# Mutating a nanobody against a PxKF domain-containing protein

The target was a PxKF domain-containing protein from Cohnella zeiphila.

Target sequence: MEEKIKYAATESVFKQGSTVPVKFRLLDKTGAAITDAKATIMIAEVVNDKVGEEQEAVSTSGAVSGNEFRYDKTEGLYIFNLSTKSLHEGMYQIKIQYASDSTLNAANTEYVNLRLR

Starting nanobody, numbered sequentially along the chain: EVQLQASGGGLVQAGGSLRLSCAASGRTSSSYPYAWFRQAPGKEREFVTAIIGSDGSTSYTDSVKGRFTISRDNAKNTVYLEMNSLKPEDTAVYYCATSTRLIIIGDQWVFRADYWGQGTQVTVSS

Predicted starting complex, target first:
């Protein structure tokens, strides 16, 4: 089985302390939007290619409960505005996990790296 | 389930043009991202271009900028790759791909190829 191929336009590099919008689009196997998924985001520092302890990502809004994405019907995307205020400079791996009735037996985890400078 | 069929390859002389088509079947939407990849003999499959949303946002690898254009026709569920000013180094099997999962970080994006079409051979003679 071939490995999944991915493309990123550029390395994801952001200024430490900034807000990083993290968005993802989720479709079922027929191309219909999945709008009711519960999706969460974890973050871990990567040092020398080793992924550290995962922590819940922190939203820039203190009123937002936990590390859940919200679904934006206008953009058709799940959105989480990641705070980097409590993170130091370095490489990080984010993990997006999601579930809904439409995704029950499908792959439900995505990993993406970002760099804070 | 989305199925993809790429066509339009062939033999062309350097400086020539070709248009590749990728027909999608199954349920589709204008938000469905599509990409073209290519693989030359003995090399890894490499990204060529993508069209990632209903707004028509596109990205191109540097070696094809200004020569290749990706477009889509939502009424026909078809994505096109217009290739102009072809060079021998463009010789490859071209694959179209789509994803059920597009990740956007800041103003950047990550395409994850979940579904692939069969390839179509493009050969550019000098």
């Amino acid at each position: 089985m071939e490995e999944k191929i991915k493309y990123a336009a550029t390395e994801s590099v952001f200024k430490q302390g900034s807000t990083v919008p993290v968005k993802f689009r989720l479709l079922d196997k027929t191309g219909a939007a999945i709008t009711d998924a519960k999706a969460t985001i974890m973050i871990a520092e990567v040092v020398n290619d080793k992924v550290g302890e995962e922590q819940e990502a922190v939203s820039t809004s203190g009123a937002v409960s936990g590390n859940e994405f919200r679904y934006d019907k206008t953009e058709g995307l799940y959105i989480f505005n990641l705070s980097t205020k409590s993170l130091h400079e370095g490489m990080y791996q984010i993990k997006i996990q999601y579930a809904s009735d439409s995704t029950l037996n499908a792959a439900n985890t995505e990993y993406v790296n970002l760099r804070l400078r | 389930e989305v199925q993809l069929q790429a066509s339009g390859g062939g033999l062309v002389q350097a400086g020539g043009s070709l248009r590749l088509s990728c027909a999608a079947s199954g349920r589709t939407s204008s938000s469905y991202p599509y990409a073209w990849f290519r693989q030359a003999p003995g090399k890894e499959r490499e990204f060529v271009t993508a069209i990632i949303g209903s707004d028509g946002s596109t990205s191109y690898t540097d070696s094809v900028k200004g020569r290749f254009t990706i477009s889509r026709d939502n009424a026909k569920n078809t994505v096109y790759l217009e290739m102009n000013s072809l060079k021998p180094e463009d010789t490859a099997v071209y694959y179209c791909a789509t994803s059920t999962r597009l990740i956007i970080i800041g103003d950047q994006w990550v395409f994850r190829a979940d579904y692939w079409g069969q390839g179509t051979q493009v050969t550019v003679s000098s």

All structures and binding changes described here were computed by a predictive model, and none was measured.

Mutant 1. The starting nanobody, the first baseline, received Ser31 to Asn in CDR1 and Leu102 to Pro in CDR3. Both original residues lay against target Arg25 and hydrogen bonded to it through their backbones. The pair was predicted to be deleterious and was dropped. Asn31 touched target Arg25 and Leu27 but lost its hydrogen bond, while Pro102 kept a backbone bond to Arg25. Proline may have fitted poorly in a segment paired with a target strand, although either mutation could have been responsible.

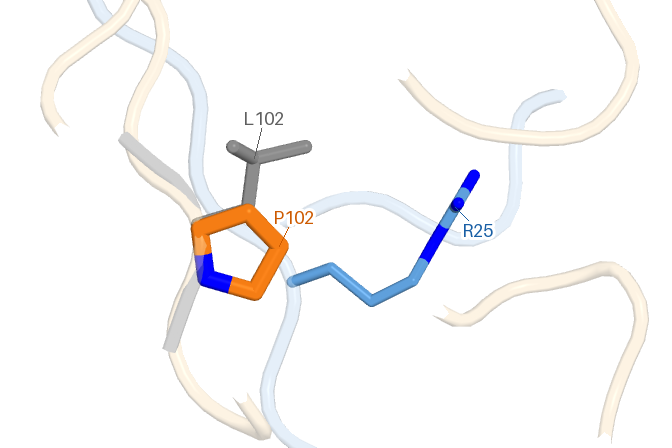
Leu102 to Pro beside target Arg25, with the old side chain in gray, the new one in orange and target residues in blue. In every panel, a dashed line is a polar contact in that particular model; the discussion ignores those that don't recur across predictions.

Mutant 2. Ile104 to Tyr and Asp114 to Trp both altered CDR3. Ile104 had paired with the backbone of target Lys23 and touched target Leu77, and Asp114 had formed a salt bridge with target Lys4. The prediction was deleterious, so the baseline stood. Tyr104 kept the backbone bond and leaned on Lys23, while Trp114 rested against Lys4. Trading a charge pair for a bulky neutral ring was one possible cost.

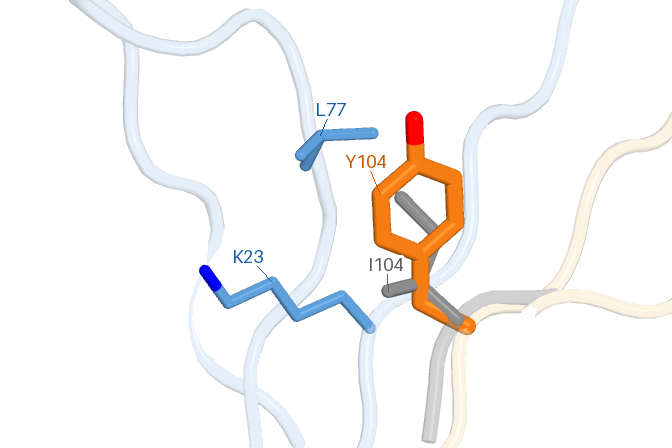
Ile104 to Tyr, with target Lys23 and Leu77.

Mutant 3. Arg27 to Phe in CDR1 was combined with Ile52 to Asp in CDR2. Arg27 had lain against target Thr30 and Ala32, whereas Ile52 had no consistent partner. This mutant was predicted to be beneficial and became the baseline. Phe27 settled against target Lys29, and Asp52 formed a salt bridge with target Arg25. Both changes plausibly suited these basic residues, one by removing a nearby positive charge and the other by adding a negative one, but neither was tried alone.

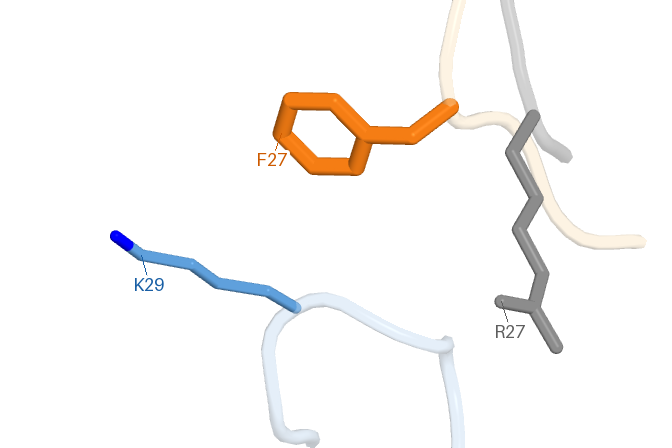
Arg27 to Phe beside target Lys29, with the old binder laid onto the new pose.

Mutant 4. Arg101 to Gly removed a CDR3 side chain that had made a hydrogen bond to target Tyr98 and a salt bridge to target Glu110. The mutation was predicted to be deleterious and was not kept. Gly101 made neither interaction and only grazed target Arg25. As a single change, it suggested that the arginine's polar contacts mattered, though glycine's flexibility may also have loosened the loop.

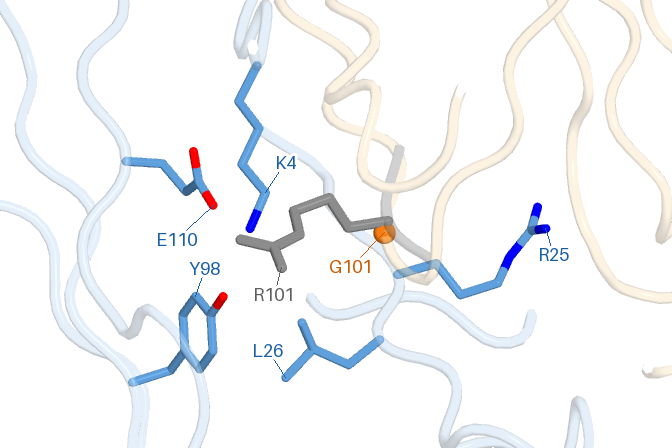
Arg101 to Gly, with target Arg25, Tyr98 and Glu110 among the residues drawn.

Mutant 5. Arg101 to Asn came with Ile103 to Lys, also in CDR3. Arg101 had engaged target Tyr98 and Glu110, and Ile103 had nestled against target Phe24, Glu110 and Val112. Predicted to be strongly deleterious, the pair was discarded. The nanobody could not be placed reliably, so no new contacts could be read. Asparagine lacks arginine's reach and charge, and lysine would bring a charge to a largely hydrophobic patch, so both may have contributed.

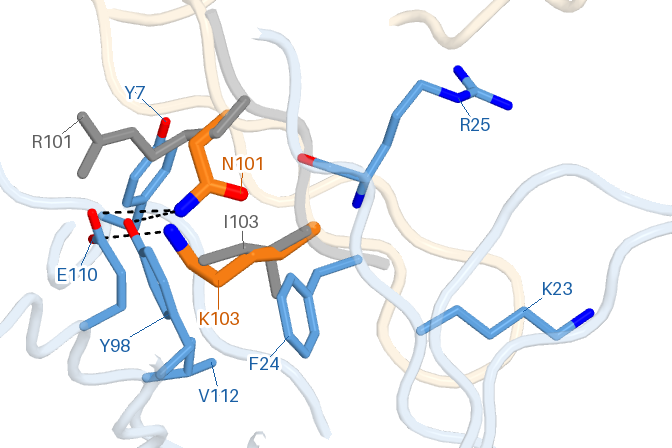
Ile103 to Lys and Arg101 to Asn, with target residues including Phe24, Tyr98, Glu110 and Val112.

Mutant 6. Arg101 to Gly was paired with Gln108 to Gly, farther along CDR3. The arginine had bonded to target Tyr98 and Glu110, and the glutamine to target Thr10. The computed effect was deleterious, leaving the baseline unchanged. Gly101 merely brushed target Arg25, and Gly108 scarcely reached Thr10. Because Arg101 to Gly had fared similarly alone, this said little about position 108.

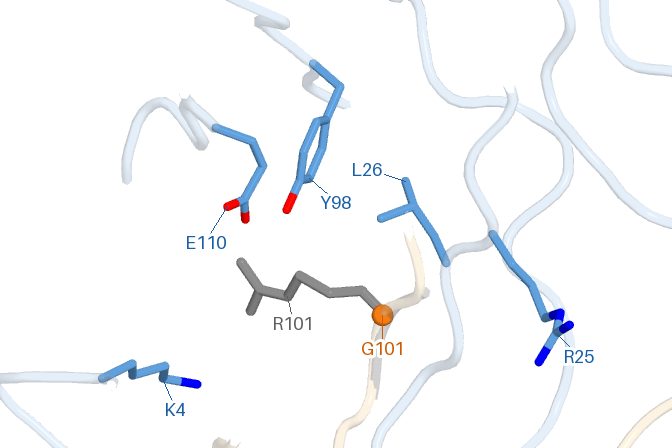
Arg101 to Gly amid target Lys4, Arg25, Leu26, Tyr98 and Glu110.

Mutant 7. The mutations were Ser29 to Gly in CDR1 and Phe111 to Arg in CDR3. Ser29 had only skimmed target Thr30 and Gly31, while Phe111 had shared a backbone hydrogen bond with target Tyr7. Together they were predicted to be strongly deleterious, and neither was kept. No dependable binding arrangement emerged, so contacts could not explain the result. One possibility was that the phenylalanine ring had supported the shape of CDR3 in a way that a charged side chain could not.

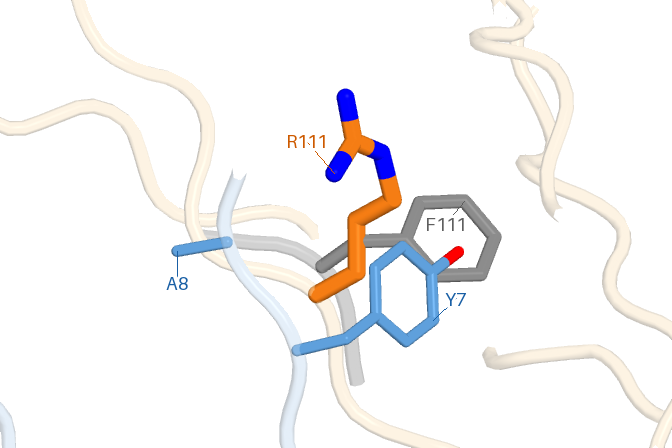
Phe111 to Arg, with target Tyr7 and Ala8.

Mutant 8. Thr100 to Ser and Asp114 to Trp changed opposite ends of CDR3. Thr100 had paired with the backbone of target Leu27, and in this baseline Asp114 had no lasting target contact. The combination was predicted to be neutral, and the baseline was retained. Ser100 preserved the backbone bond, and Trp114 lightly touched target Lys4 and Glu110. Neither original side chain seemed essential here. Binder Phe111 also lost its bond to target Tyr7 without an evident net cost.

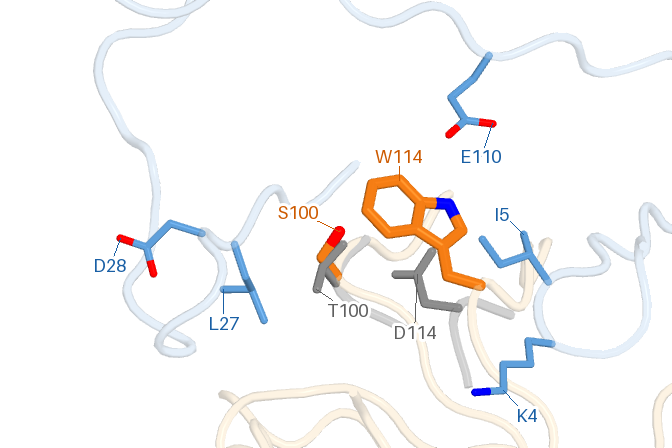
Thr100 to Ser and Asp114 to Trp, with target residues including Lys4, Leu27 and Glu110.

Mutant 9. Tyr32 to Leu in CDR1 accompanied Phe111 to Leu. Tyr32 had rested on target Leu27 and Gly31 and hydrogen bonded to the backbone of target Asp28 and Lys29, while Phe111 had bonded to the backbone of target Tyr7. A deleterious effect was predicted, and the mutant was set aside. Leu32 kept the packing but lost the hydrogen bonds, and Leu111 hardly met Tyr7. The target loop may have favored tyrosine's mix of ring and hydroxyl, though losing the ring at binder position 111 could also account for the result.

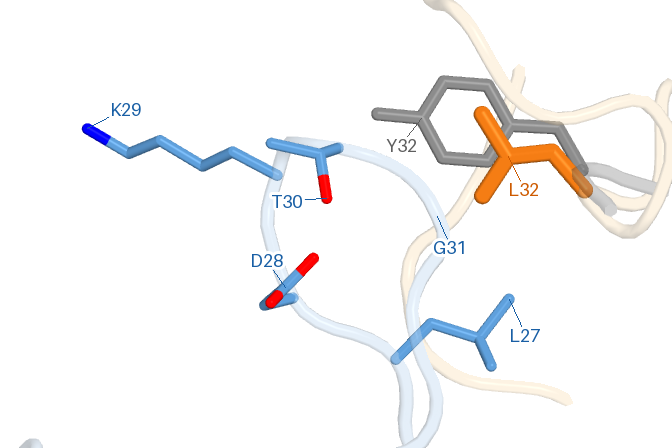
Tyr32 to Leu, with the target stretch from Leu27 to Gly31.

Mutant 10. Phe27 to Arg restored a starting residue, alongside Leu102 to Tyr. Phe27 had touched target Lys29, and Leu102 had paired with the backbone of target Arg25. This mutant was predicted to be deleterious and was not carried forward. Arg27 found no steady partner, whereas Tyr102 kept the backbone bond and added packing and a hydrogen bond to Arg25. Added contacts therefore did not guarantee a gain. Returning a positive charge near Lys29 may have outweighed them, or the tyrosine may itself have fitted poorly.

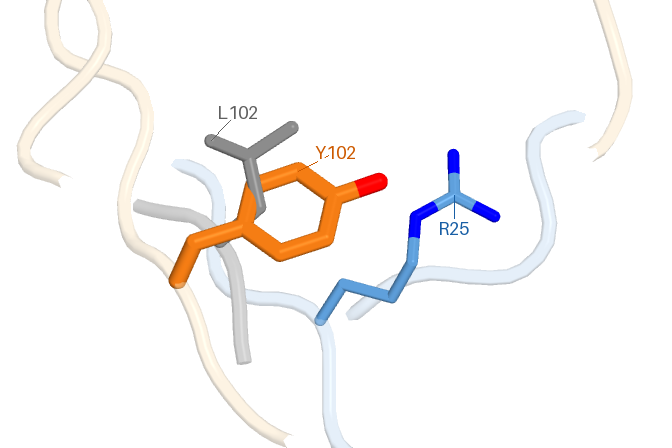
Leu102 to Tyr beside target Arg25.

Mutant 11. Tyr34 to Met in CDR1 was joined by Gln108 to His. Tyr34 had made no regular contact with the target, and Gln108 had hydrogen bonded to target Thr10. The prediction was beneficial, and both mutations entered the baseline. His108 lay against target Ser12, while Met34 still had no steady target contact. The histidine ring may have fitted this small polar loop better, but an indirect effect of methionine on the nanobody's own loops was also possible.

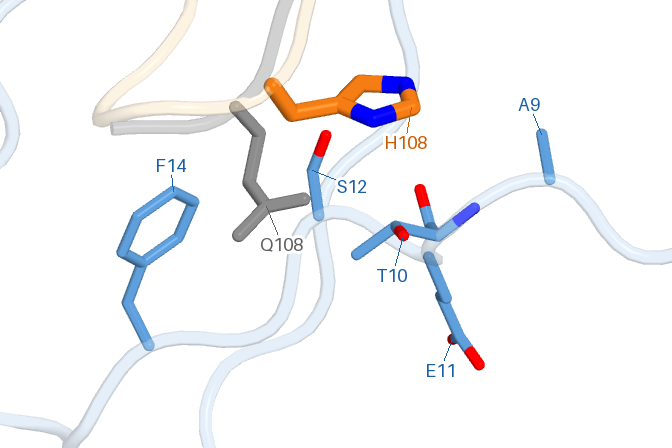
Gln108 to His, with target Ala9, Thr10, Glu11, Ser12 and Phe14.

Mutant 12. Thr100 to Ser and Arg101 to His changed adjacent CDR3 residues. Thr100 had bonded to the backbone of target Leu27, and Arg101 had formed a salt bridge with target Glu110. The pair was predicted to be deleterious, so the baseline held. The nanobody shifted on the target, with Ser100 leaving Leu27 for target Leu104 and His101 hydrogen bonding to target Tyr98 and Glu110. Since Ser100 had been tolerated in mutant 8, the shorter, mostly uncharged histidine was the likelier cause.

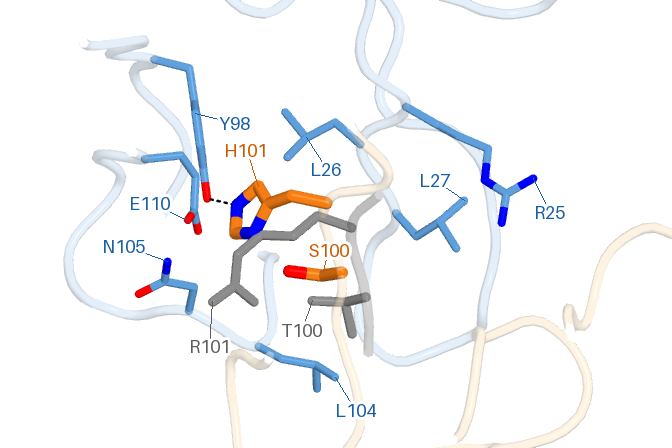
Arg101 to His and Thr100 to Ser, with target residues including Leu27, Tyr98, Leu104 and Glu110.

Mutant 13. Arg112 to Pro replaced a CDR3 residue that had formed a salt bridge with target Glu110 and a hydrogen bond to the backbone of target Tyr111. Predicted to be beneficial, the mutation joined the baseline. Pro112 simply rested against Glu110, but binder framework residues Phe37 and Arg45 gained contact with target Ile5, and Arg45 paired with the backbone of target Lys6. Proline may have held CDR3 in a shape that brought the framework closer, while binder Arg101 still supplied a charge partner for Glu110.

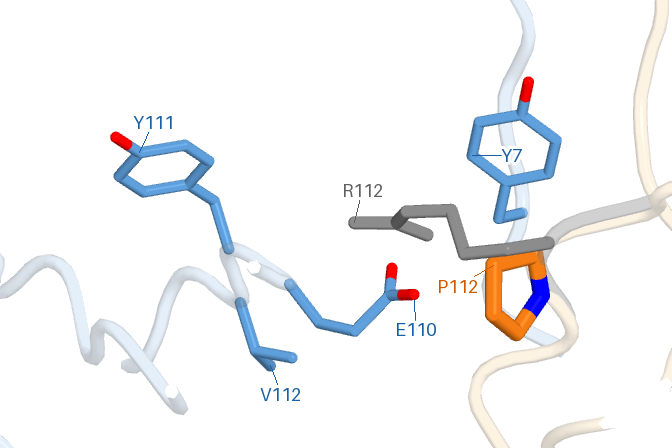
Arg112 to Pro, with target Tyr7, Glu110, Tyr111 and Val112.

Mutant 14. Arg101 to Tyr was made alone. The arginine had lain against target Leu26 and Tyr98, hydrogen bonded to Tyr98 and formed a salt bridge with target Glu110. The change was predicted to be strongly deleterious and was rejected. Tyr101 touched all three residues and hydrogen bonded to Tyr98 and Glu110, but the salt bridge was gone, as were several framework contacts with target Lys4 and Ile5. As with histidine, hydrogen bonds apparently could not replace a long, positively charged side chain.

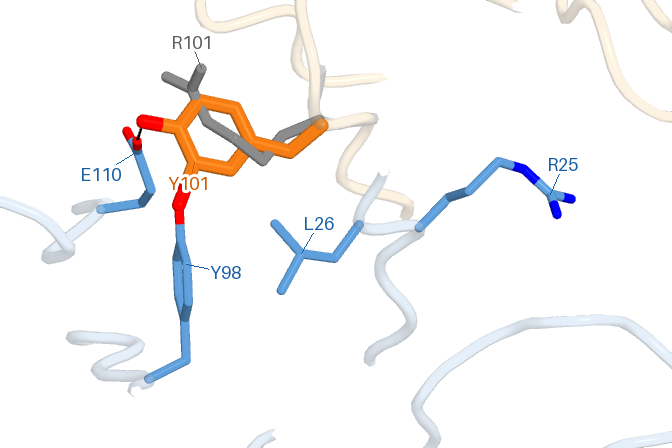
Arg101 to Tyr, with target Arg25, Leu26, Tyr98 and Glu110.

Mutant 15. Ser31 to Val was combined with Leu102 to Asp. Binder Ser31 had touched target Gly31, and Leu102 had paired with the backbone of target Arg25. The predicted effect was strongly deleterious, and the baseline remained. Val31 kept its contact and Asp102 added a salt bridge to Arg25, yet framework contacts with target Lys4 and Lys6 were lost. Binder Asp52 already paired with Arg25, so a second acid nearby may have brought more repulsion than benefit, although valine's share was unknown.

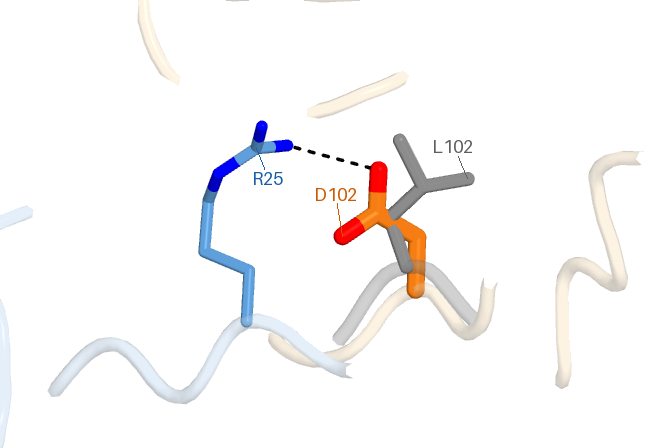
Leu102 to Asp beside target Arg25.

The best design was mutant 13, which carried Arg27 to Phe, Tyr34 to Met, Ile52 to Asp, Gln108 to His and Arg112 to Pro. Together these were predicted to be strongly beneficial relative to the start, and the interface was modelled with confidence.

Final sequence: EVQLQASGGGLVQAGGSLRLSCAASGFTSSSYPMAWFRQAPGKEREFVTAIDGSDGSTSYTDSVKGRFTISRDNAKNTVYLEMNSLKPEDTAVYYCATSTRLIIIGDHWVFPADYWGQGTQVTVSS

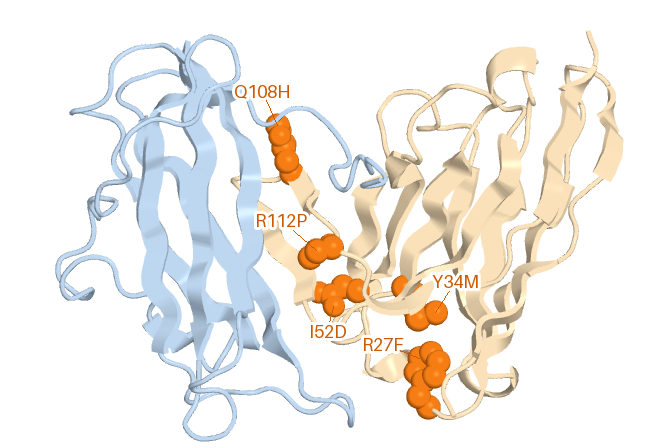
The final complex, with the target in pale blue, the binder in pale orange and side chains that differ from the start as orange spheres.

The predictions favored a binder whose CDR3 ran along a target strand, with binder positions 100, 102, 104 and 106 making backbone bonds to target Leu27, Arg25, Lys23 and Pro21. Between them, the clearest preference was for arginine at 101, facing target Tyr98 and Glu110. Hydrophobic Ile103 and Ile105 covered target Phe14, Val22, Phe24 and Val112. Proline was favored at binder position 112, where it accompanied closer framework contact with the target loop around Ile5 and Lys6.

Around this core, evidence from paired mutations favored a binder with phenylalanine at 27 and tyrosine at 32 near the target's Lys29 loop, aspartate at 52 opposite target Arg25, histidine at 108 together with methionine at 34, and phenylalanine at 111. The predictions argued against replacing binder Arg101 and, less certainly, against lysine at 103 or proline, tyrosine or aspartate in place of Leu102, even where the replacement added a hydrogen bond or salt bridge.